The target was a fibronectin type-III domain-containing protein from Polyangiaceae.

Target sequence: MKRFASSFSCVFFLLAGACASEVDSPDLEPTGYATGGPSTSGSLEAPVLEDVIPMSKVLRVRWSLVSPCEEVEAERRTDAETFAPAFTAEGTDTDHVDEGANEDQAYTYRLRCVRGEKASDWSNTLSANPFIE

Starting binder sequence: HPKAKERRALRRLLKKLKARVKANIITIYILYKYYGDYEAVKAHIARTKYYIYMIYKIKKELKRL

Structure prediction before any mutation:
């Protein structure tokens, strides 16, 4: 009883910090460095994945561009599945609402810039879960 | 105003998430004190942590828009 009440207060503070840490921790391991998608072209710079924002039964994916792109290709994975095509955005876009991310699980994204027959390396990765009622 | 539809959707979600956090905190207390179901307590705590993280993300996006 007393220990849970004390833990309850601590849990409120820790929840904010811990959740942010757990979801955004690709920095703790250089796997993005080692397991970034295959390099297909050396001249284009990869986009920077800025945020993946939870919404009801979808995720909003937001990025910034380093090089001019004709298209932005996005791949998505889950714990059970490796990266597979998720969506393609126009080269002027900087966000996209991914309706394919509609289950109560973590989805991880990577993006690349495509211009003609050239494609950049894959971006950094970010993960989020959508809000499921 | 540009992005008004998006702002309204995010504000609606924010209200739902805040209500869900309050409800989950009450549920955690009941599960702990009256049921002694500590596995369910752990699961609800983890879920509530993620809702609070979502709230943070949504507030940040509302400021950007």

All structures and outcomes described here were predicted by a model rather than measured, and real binding may differ.

When introduced into the starting binder, Lys16 to Gln and Tyr51 to Lys were predicted to impair binding severely. Lys16 had formed a salt bridge with target Glu133, and Tyr51 had rested against target Phe131. The mutant could not be placed reliably on the target. Losing a charge pair and an aromatic contact together may have undermined its grip on the end of the target chain.

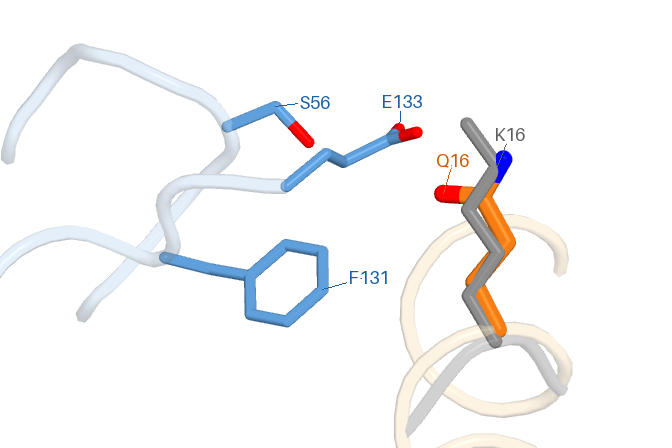
Binder Lys16 to Gln, overlaid on the earlier pose near target Ser56, Phe131 and Glu133, with the old side chain gray, the new one orange and target residues blue. The close-ups each come from a single predicted structure, whose polar contacts are dashed; only those that persist from model to model count as bonds in the text.

Given Lys16 to Arg, Lys49 to Ile and Tyr50 to Ile, the starting binder was expected to bind far worse. Lys49 had touched target Cys19, while Tyr50 had lain against target Asn129 and hydrogen-bonded to its backbone. Arginine preserved the charge at position 16, whereas isoleucine lacked the tyrosine hydroxyl, but without a dependable complex the loss could not be assigned to any one mutation.

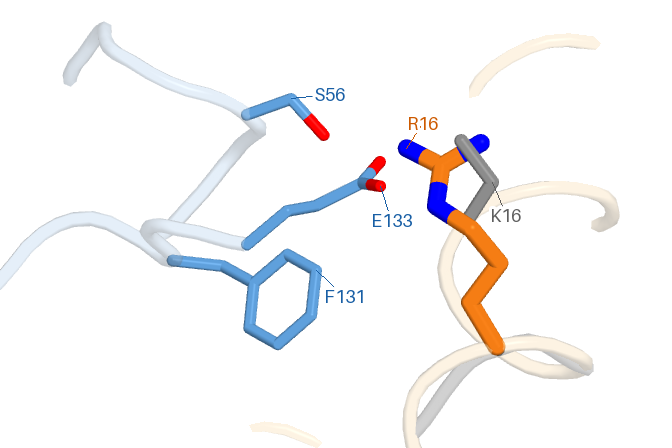
Binder Lys16 to Arg, overlaid on the earlier pose near target Ser56, Phe131 and Glu133.

The Tyr32 to Phe and Glu61 to Arg substitutions greatly reduced the predicted affinity of the starting binder. Tyr32 had contacted target Phe4, and Glu61 target Ile53. No convincing arrangement emerged for the mutant. Reversing the charge at position 61, near target Arg60 and Arg62, may have caused repulsion, although this mutation was not tested alone.

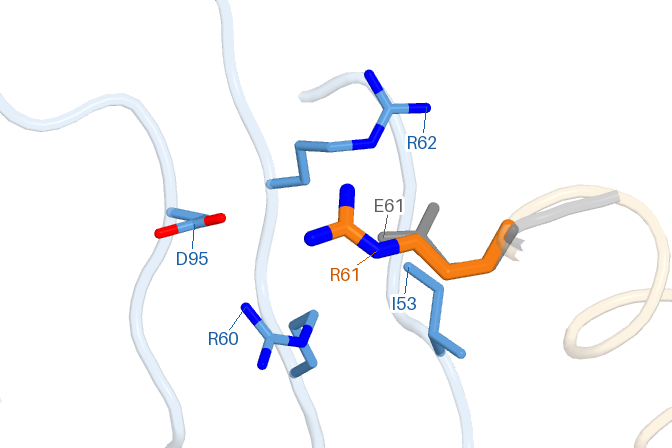
Binder Glu61 to Arg, overlaid on the earlier pose near target Ile53, Arg60, Arg62 and Asp95.

Ala9 to Glu and Leu17 to Ile left the modelled hold on the target much tighter than that of the starting binder. Position 9 made no persistent contact in either form, and Ile17 lay against target Phe131 as leucine had. Elsewhere, binder Tyr29 gained contact with target Phe4. Isoleucine, which branches closer to the backbone, may have fitted the Phe131 ring better, but the contacts scarcely explained so large a gain. This design became the running best.

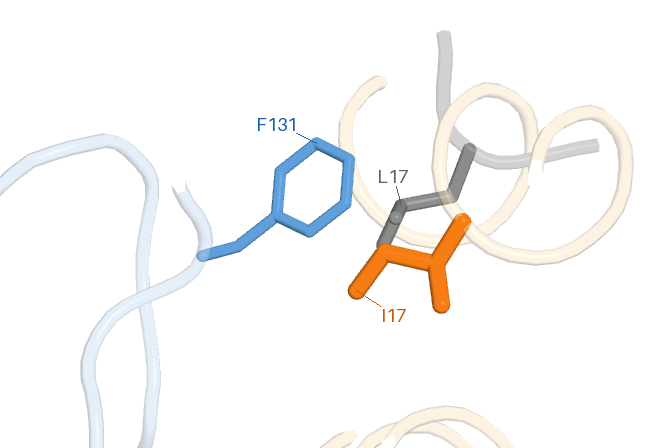
Binder Leu17 to Ile beside target Phe131.

Introduced into this running best, Arg47 to Lys, Lys49 to Ile and Met54 to Ile impaired predicted binding. Lys47 kept the salt bridge to target Asp104, and Ile49 reached target Phe12 as well as Leu15. Ile54 retained target Pro54 and Phe131 but lost methionine's contact with Asn129. The binder shifted, its Tyr51 gaining a hydrogen bond to the backbone of target Ile132, while its Arg20 and Tyr29 parted from target Glu133 and Phe4. The losses apparently outweighed the gains, and the design was set aside.

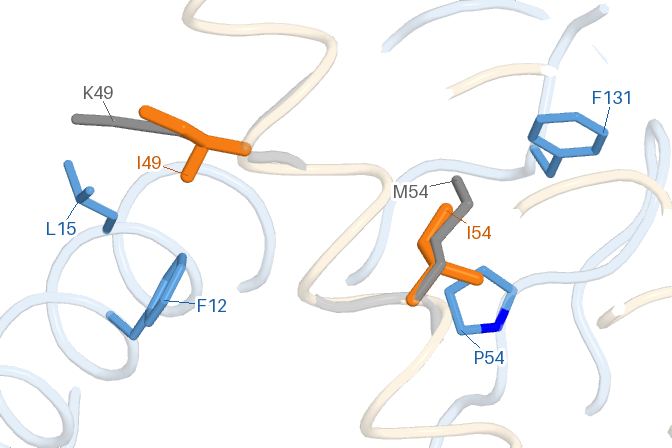
Binder Met54 to Ile and Lys49 to Ile near target Phe12, Leu15, Pro54 and Phe131, with the old binder superposed on the new pose.

With Lys16 to Leu, Lys33 to Glu and Arg47 to Lys, the binder was expected to bind better. Leu16 gave up the salt bridge to target Glu133 but still touched that residue and added a nonpolar contact with target Phe131. Binder Arg12 now paired with Glu133, perhaps compensating. Lys47 stayed paired with target Asp104, and position 33 had no lasting contact before or after. Binder Leu13, Arg20 and Tyr29 lost their packing against target Phe131, Glu133 and Phe4, respectively. All three mutations were carried forward.

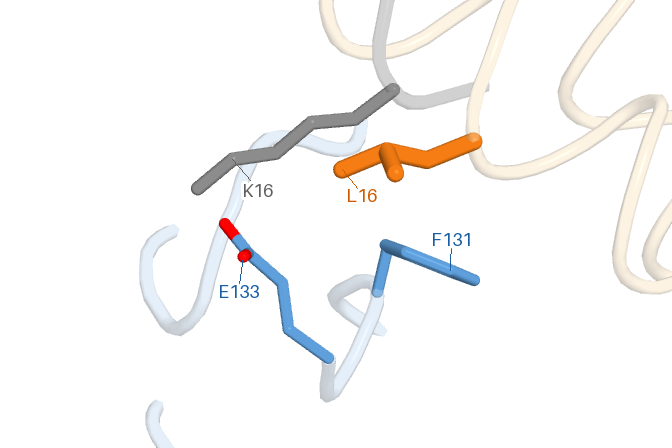
Binder Lys16 to Leu beside target Phe131 and Glu133.

The Glu9 to Gln, Tyr56 to Leu and Lys57 to Asn substitutions sharply reduced computed affinity, and no trustworthy complex was obtained. Binder Glu9 and Tyr56 had only grazed the target. Lys57, in contrast, had paired with target Asp51, hydrogen-bonded to the backbone of target Val52 and lain along target Pro54. Short, neutral asparagine could hardly do all of this, which made it the likeliest cause.

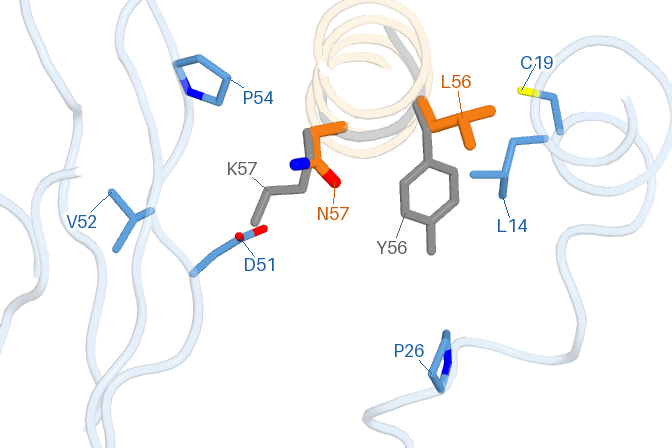
Binder Lys57 to Asn and Tyr56 to Leu, overlaid on the earlier pose near target Pro26, Asp51, Val52 and Pro54.

Glu6 to Lys, Arg20 to Asn and Tyr56 to Phe left the predicted hold far looser than that of the running best, with no well-defined binding mode. Glu6 had formed a salt bridge with target Arg60, which lysine would be expected to repel. Arg20 had reached target Phe131 and the backbone of Ile132, probably too far for asparagine. The mutation at the peripheral Tyr56 seemed less consequential.

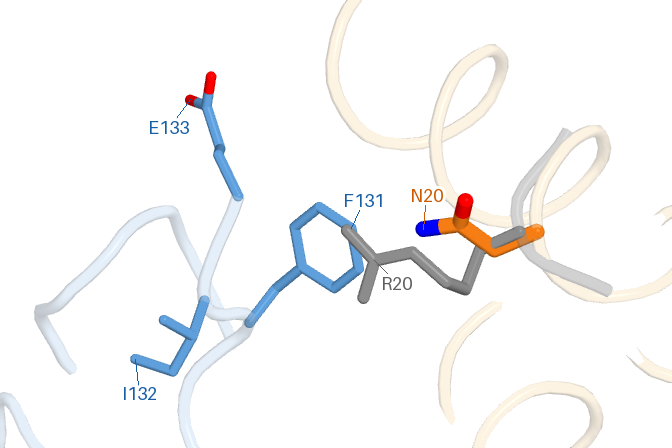
Binder Arg20 to Asn, overlaid on the earlier pose near target Phe131, Ile132 and Glu133.

When placed in the running best, Leu16 to Tyr, Ile17 to Tyr and Glu61 to Gln were predicted to impair binding greatly. Leu16 and Ile17 had both lain against target Phe131, and two bulky rings may have crowded that site. Glutamine removed a negative charge near target Asp51, but any benefit was hidden in a design whose placement remained uncertain.

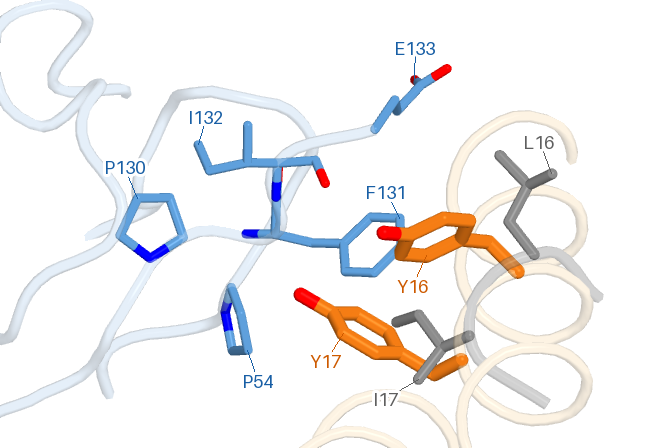
Binder Leu16 to Tyr and Ile17 to Tyr, overlaid on the earlier pose near target Pro54, Phe131 and Glu133.

Given Leu16 to Arg, Tyr50 to Ile and Met54 to Ile, the binder was expected to bind better. Arg16 replaced leucine's packing with a hydrogen bond to target Ser56 and a salt bridge to target Glu133. Ile50 still touched target Asn129, without the backbone hydrogen bond, and Ile54 kept target Pro54 and Phe131 but not Asn129. As the pose shifted, binder Arg20 left the backbone of target Ile132 and replaced binder Arg12 as a partner of Glu133. Binder Lys47 bonded to that backbone, and binder Leu13 moved from target Ser56 back to Phe131.

This design became the running best. Each of its new residues had appeared earlier in a design that fared worse, suggesting that their value depended on the surrounding sequence.

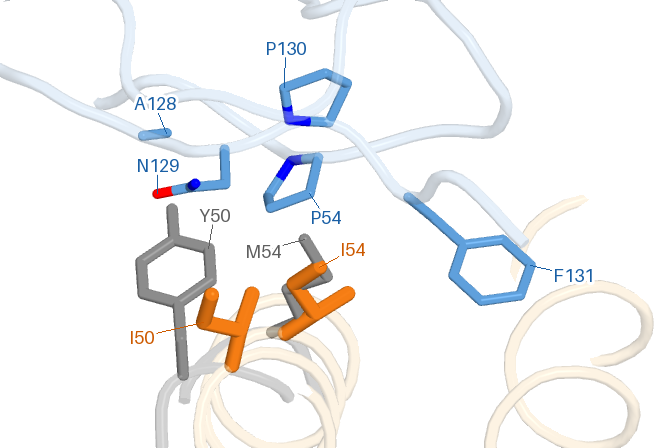
Binder Met54 to Ile and Tyr50 to Ile beside target Pro54, Asn129 and Phe131.

The Glu6 to Tyr, Lys47 to Leu and Tyr51 to Trp substitutions greatly lowered predicted affinity, leaving no credible pose. The first two removed the charges that had paired with target Arg60 and Asp104. Lys47 and Tyr51 had also hydrogen-bonded to the backbone of target Ile132. A leucine side chain cannot do this, and tryptophan may have fitted poorly where tyrosine had met target Phe131.

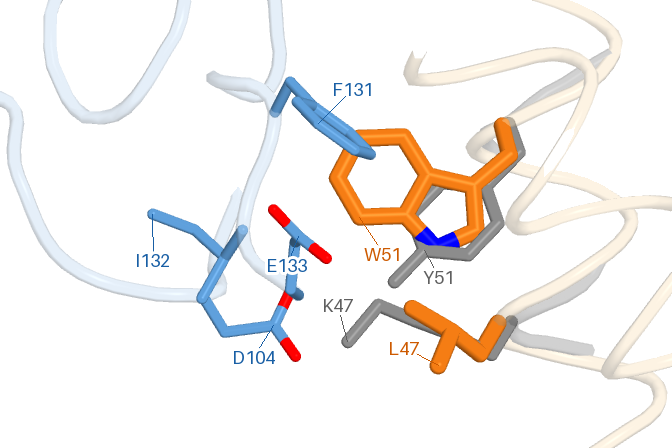
Binder Lys47 to Leu and Tyr51 to Trp, overlaid on the earlier pose near target Asp104, Phe131 and Ile132.

Arg16 to Lys and Arg64 to Lys left the modelled hold much looser, although both preserved charge. Lysine may have been less able than arginine to engage target Ser56 and Glu133 at once. Arg64 had rested against target Arg62 despite their like charges, something the flat ends of arginines can do by stacking. No reliable structure was available to test either idea, but earlier designs had tolerated Lys16, which cast more suspicion on position 64.

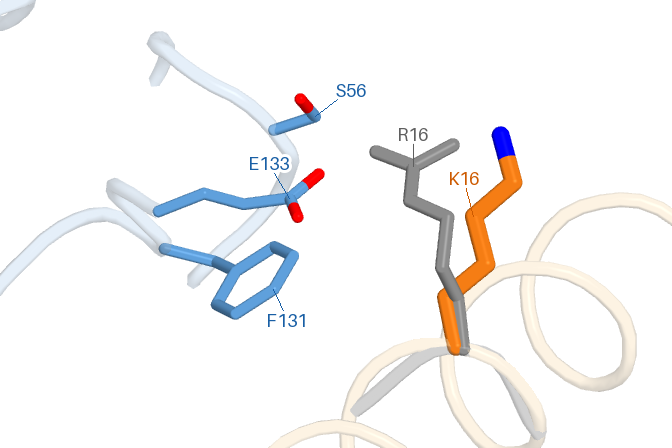
Binder Arg16 to Lys, overlaid on the earlier pose near target Ser56, Phe131 and Glu133.

Introduced together, Arg16 to Lys, Ile17 to Leu and Tyr51 to Asp impaired predicted binding. Lys16 kept the salt bridge to target Glu133 but lost Ser56, and both it and Leu17 touched target Phe131. Asp51 reproduced none of tyrosine's contacts with target Phe131 and Ile132. Binder Ile54 also lost Phe131, while binder Arg20 gave up its Glu133 salt bridge and replaced binder Lys47 at the Ile132 backbone. Poorer packing of the second helix against Phe131 plausibly contributed.

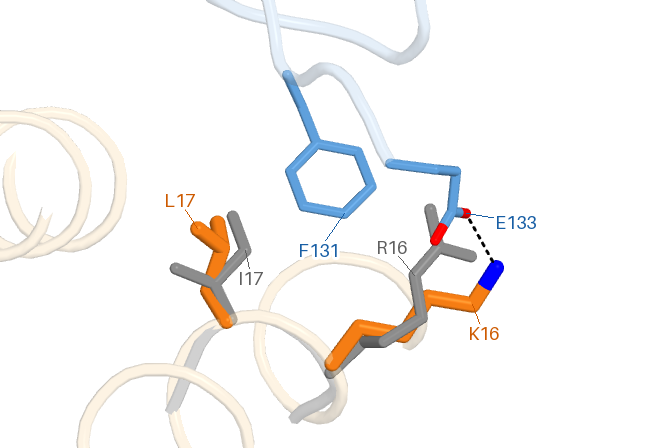
Binder Arg16 to Lys and Ile17 to Leu near target Phe131 and Glu133, with the old binder superposed on the new pose.

With Lys57 to Gly and Ile58 to Thr, the binder was expected to bind far worse, and its position on the target was unresolved. Glycine removed the side chain that had engaged target Asp51, Val52 and Pro54, whereas Ile58 had only brushed Pro54. Glycine and threonine are also poor helix formers, so the second helix itself may have been weakened.

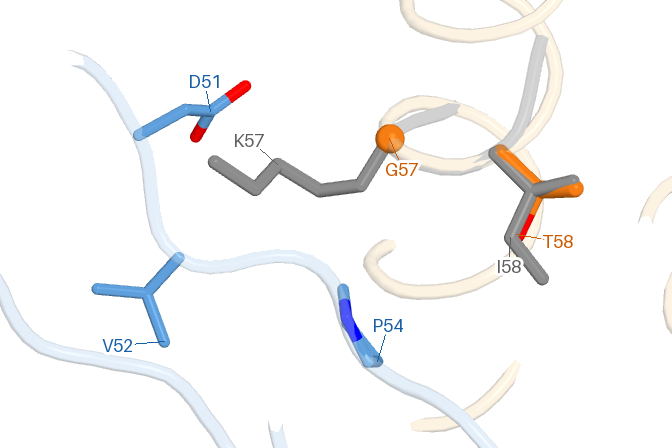
Binder Lys57 to Gly and Ile58 to Thr, overlaid on the earlier pose near target Asp51, Val52 and Pro54.

The Ile50 to Val, Tyr51 to Phe and Arg64 to Val substitutions strongly reduced computed affinity. The binder shifted, and positions 50 and 51 exchanged their contacts with target Asn129, Phe131 and Ile132 for glancing ones around target Leu65 and Thr92. Val64 found no steady partner in place of target Arg62. Phenylalanine lacks the hydroxyl that presumably bonded to Ile132, but either valine could also have been responsible.

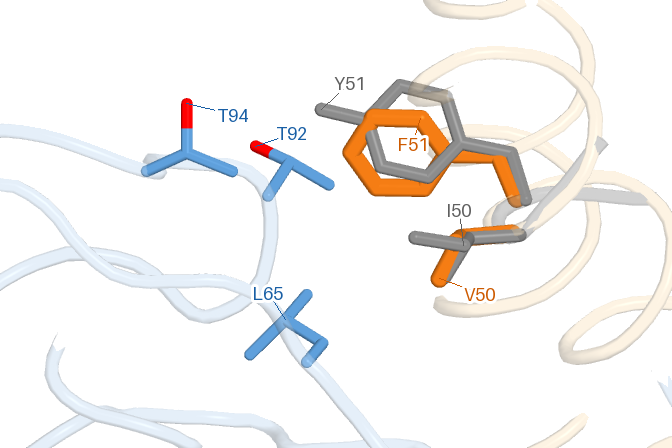
Binder Tyr51 to Phe and Ile50 to Val near target Leu65, Thr92 and Thr94, with the old binder superposed on the new pose.

Ile17 to Val, Ile54 to Val and Ile58 to Leu left the predicted hold looser than that of the running best. Val17 still reached target Phe131, but Val54 kept only target Pro54, and Leu58 remained marginal. In the shifted pose, binder Leu10 gained target Met55, while binder Lys47 lost its bond to target Ile132. The smaller valines probably filled the space around Phe131 less completely.

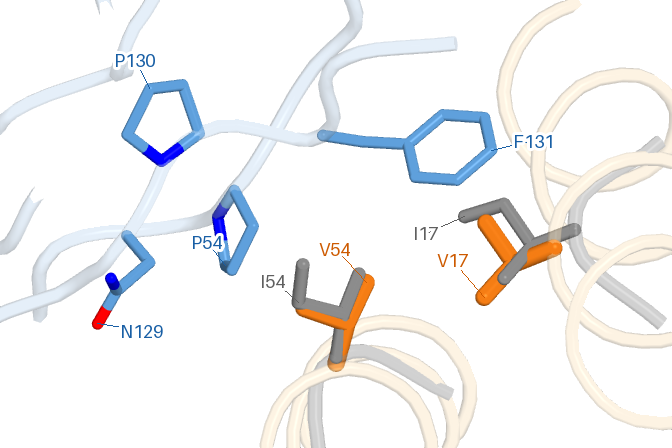
Binder Ile54 to Val and Ile17 to Val beside target Pro54 and Phe131.

When introduced into the running best, Arg16 to Tyr, Lys57 to Tyr and Arg64 to Glu severely impaired modelled binding, and no pose could be assigned with confidence. The tyrosines removed positive charges that had paired with target Glu133 and Asp51. Glu64 might in principle have attracted target Arg62, but any such attraction was evidently insufficient.

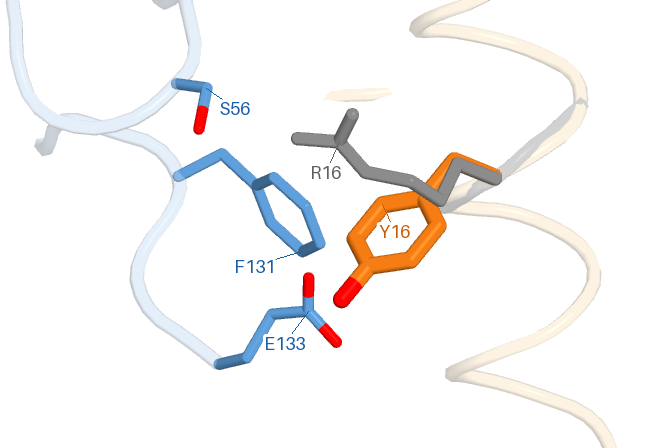
Binder Arg16 to Tyr, overlaid on the earlier pose near target Ser56, Phe131 and Glu133.

Given Arg16 to Lys, Lys57 to Leu and Arg64 to Asp, the binder was expected to bind much worse. It adopted a different pose, in which Leu57 lay against target Leu65, Val66 and Pro68, and neither Lys16 nor Asp64 held a stable contact. The departure from target Asp51 and Val52 was consistent with Lys57 having helped to position the binder through polar bonds that leucine could not make.

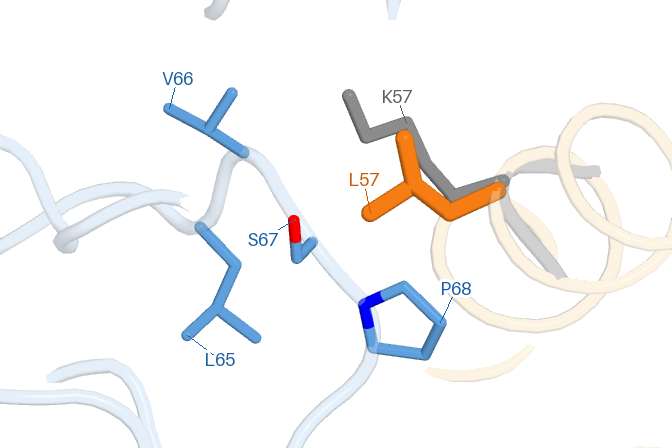
Binder Lys57 to Leu near target Leu65, Val66 and Pro68, with the old binder superposed on the new pose.

The Glu6 to Leu, Ile54 to Leu and Arg64 to Lys substitutions greatly reduced predicted affinity and yielded no dependable complex. Leu6 could not form the salt bridge to target Arg60, Leu54 altered the shape presented to target Pro54 and Phe131, and Lys64 again replaced the arginine beside target Arg62. Their contributions could not be separated.

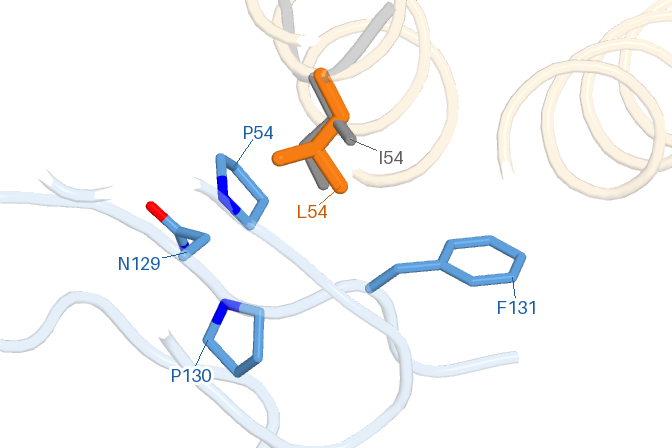
Binder Ile54 to Leu, overlaid on the earlier pose near target Pro54, Asn129 and Phe131.

The best design overall was therefore the one produced by Leu16 to Arg, Tyr50 to Ile and Met54 to Ile, which also inherited Glu9, Ile17, Glu33 and Lys47. Its interface was modelled with confidence, and it was predicted to bind far better than the starting binder.

Final binder sequence: HPKAKERRELRRLLKRIKARVKANIITIYILYEYYGDYEAVKAHIAKTKIYIYIIYKIKKELKRL

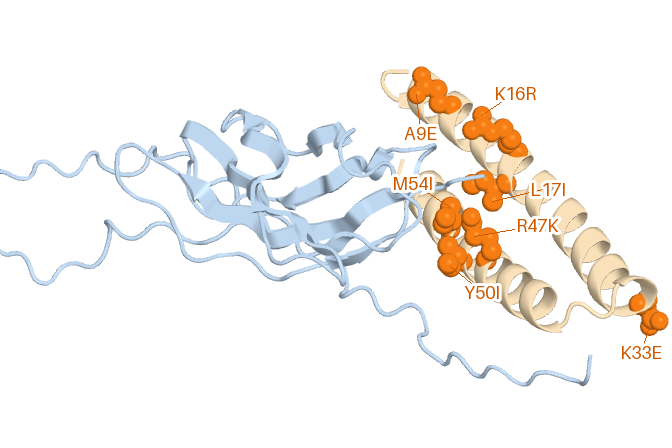
The whole final complex, with the target pale blue, the binder pale orange and side chains that differ from the start shown as orange spheres.

Taken together, the predictions favored a closely fitted hydrophobic patch over target Phe131, Pro54 and Met55, supplied by binder Leu13, Ile17, Tyr51 and Ile54, with Ile50 alongside on target Asn129. Isoleucine suited binder positions 17 and 54 in the final context, and tyrosine at 51 offered both a ring for packing and a hydrogen bond to the target backbone. Around this patch they favored complementary charges: binder Glu6 for target Arg60, binder Arg16 and Arg20 for target Glu133, binder Lys47 for target Asp104, and binder Lys57 for target Asp51. Binder position 16 allowed some latitude, since lysine and leucine also served in running bests.

The predictions disfavored designs that shrank or enlarged the side chains around target Phe131, or put a charge at binder position 51. Every design that replaced binder Glu6, Lys57, Glu61 or Arg64 fared far worse, even though the last two sat near like charges on the target. Because mutations always came in groups, these preferences remained inferences, but they pointed toward keeping the nonpolar patch snug and leaving its charged border intact.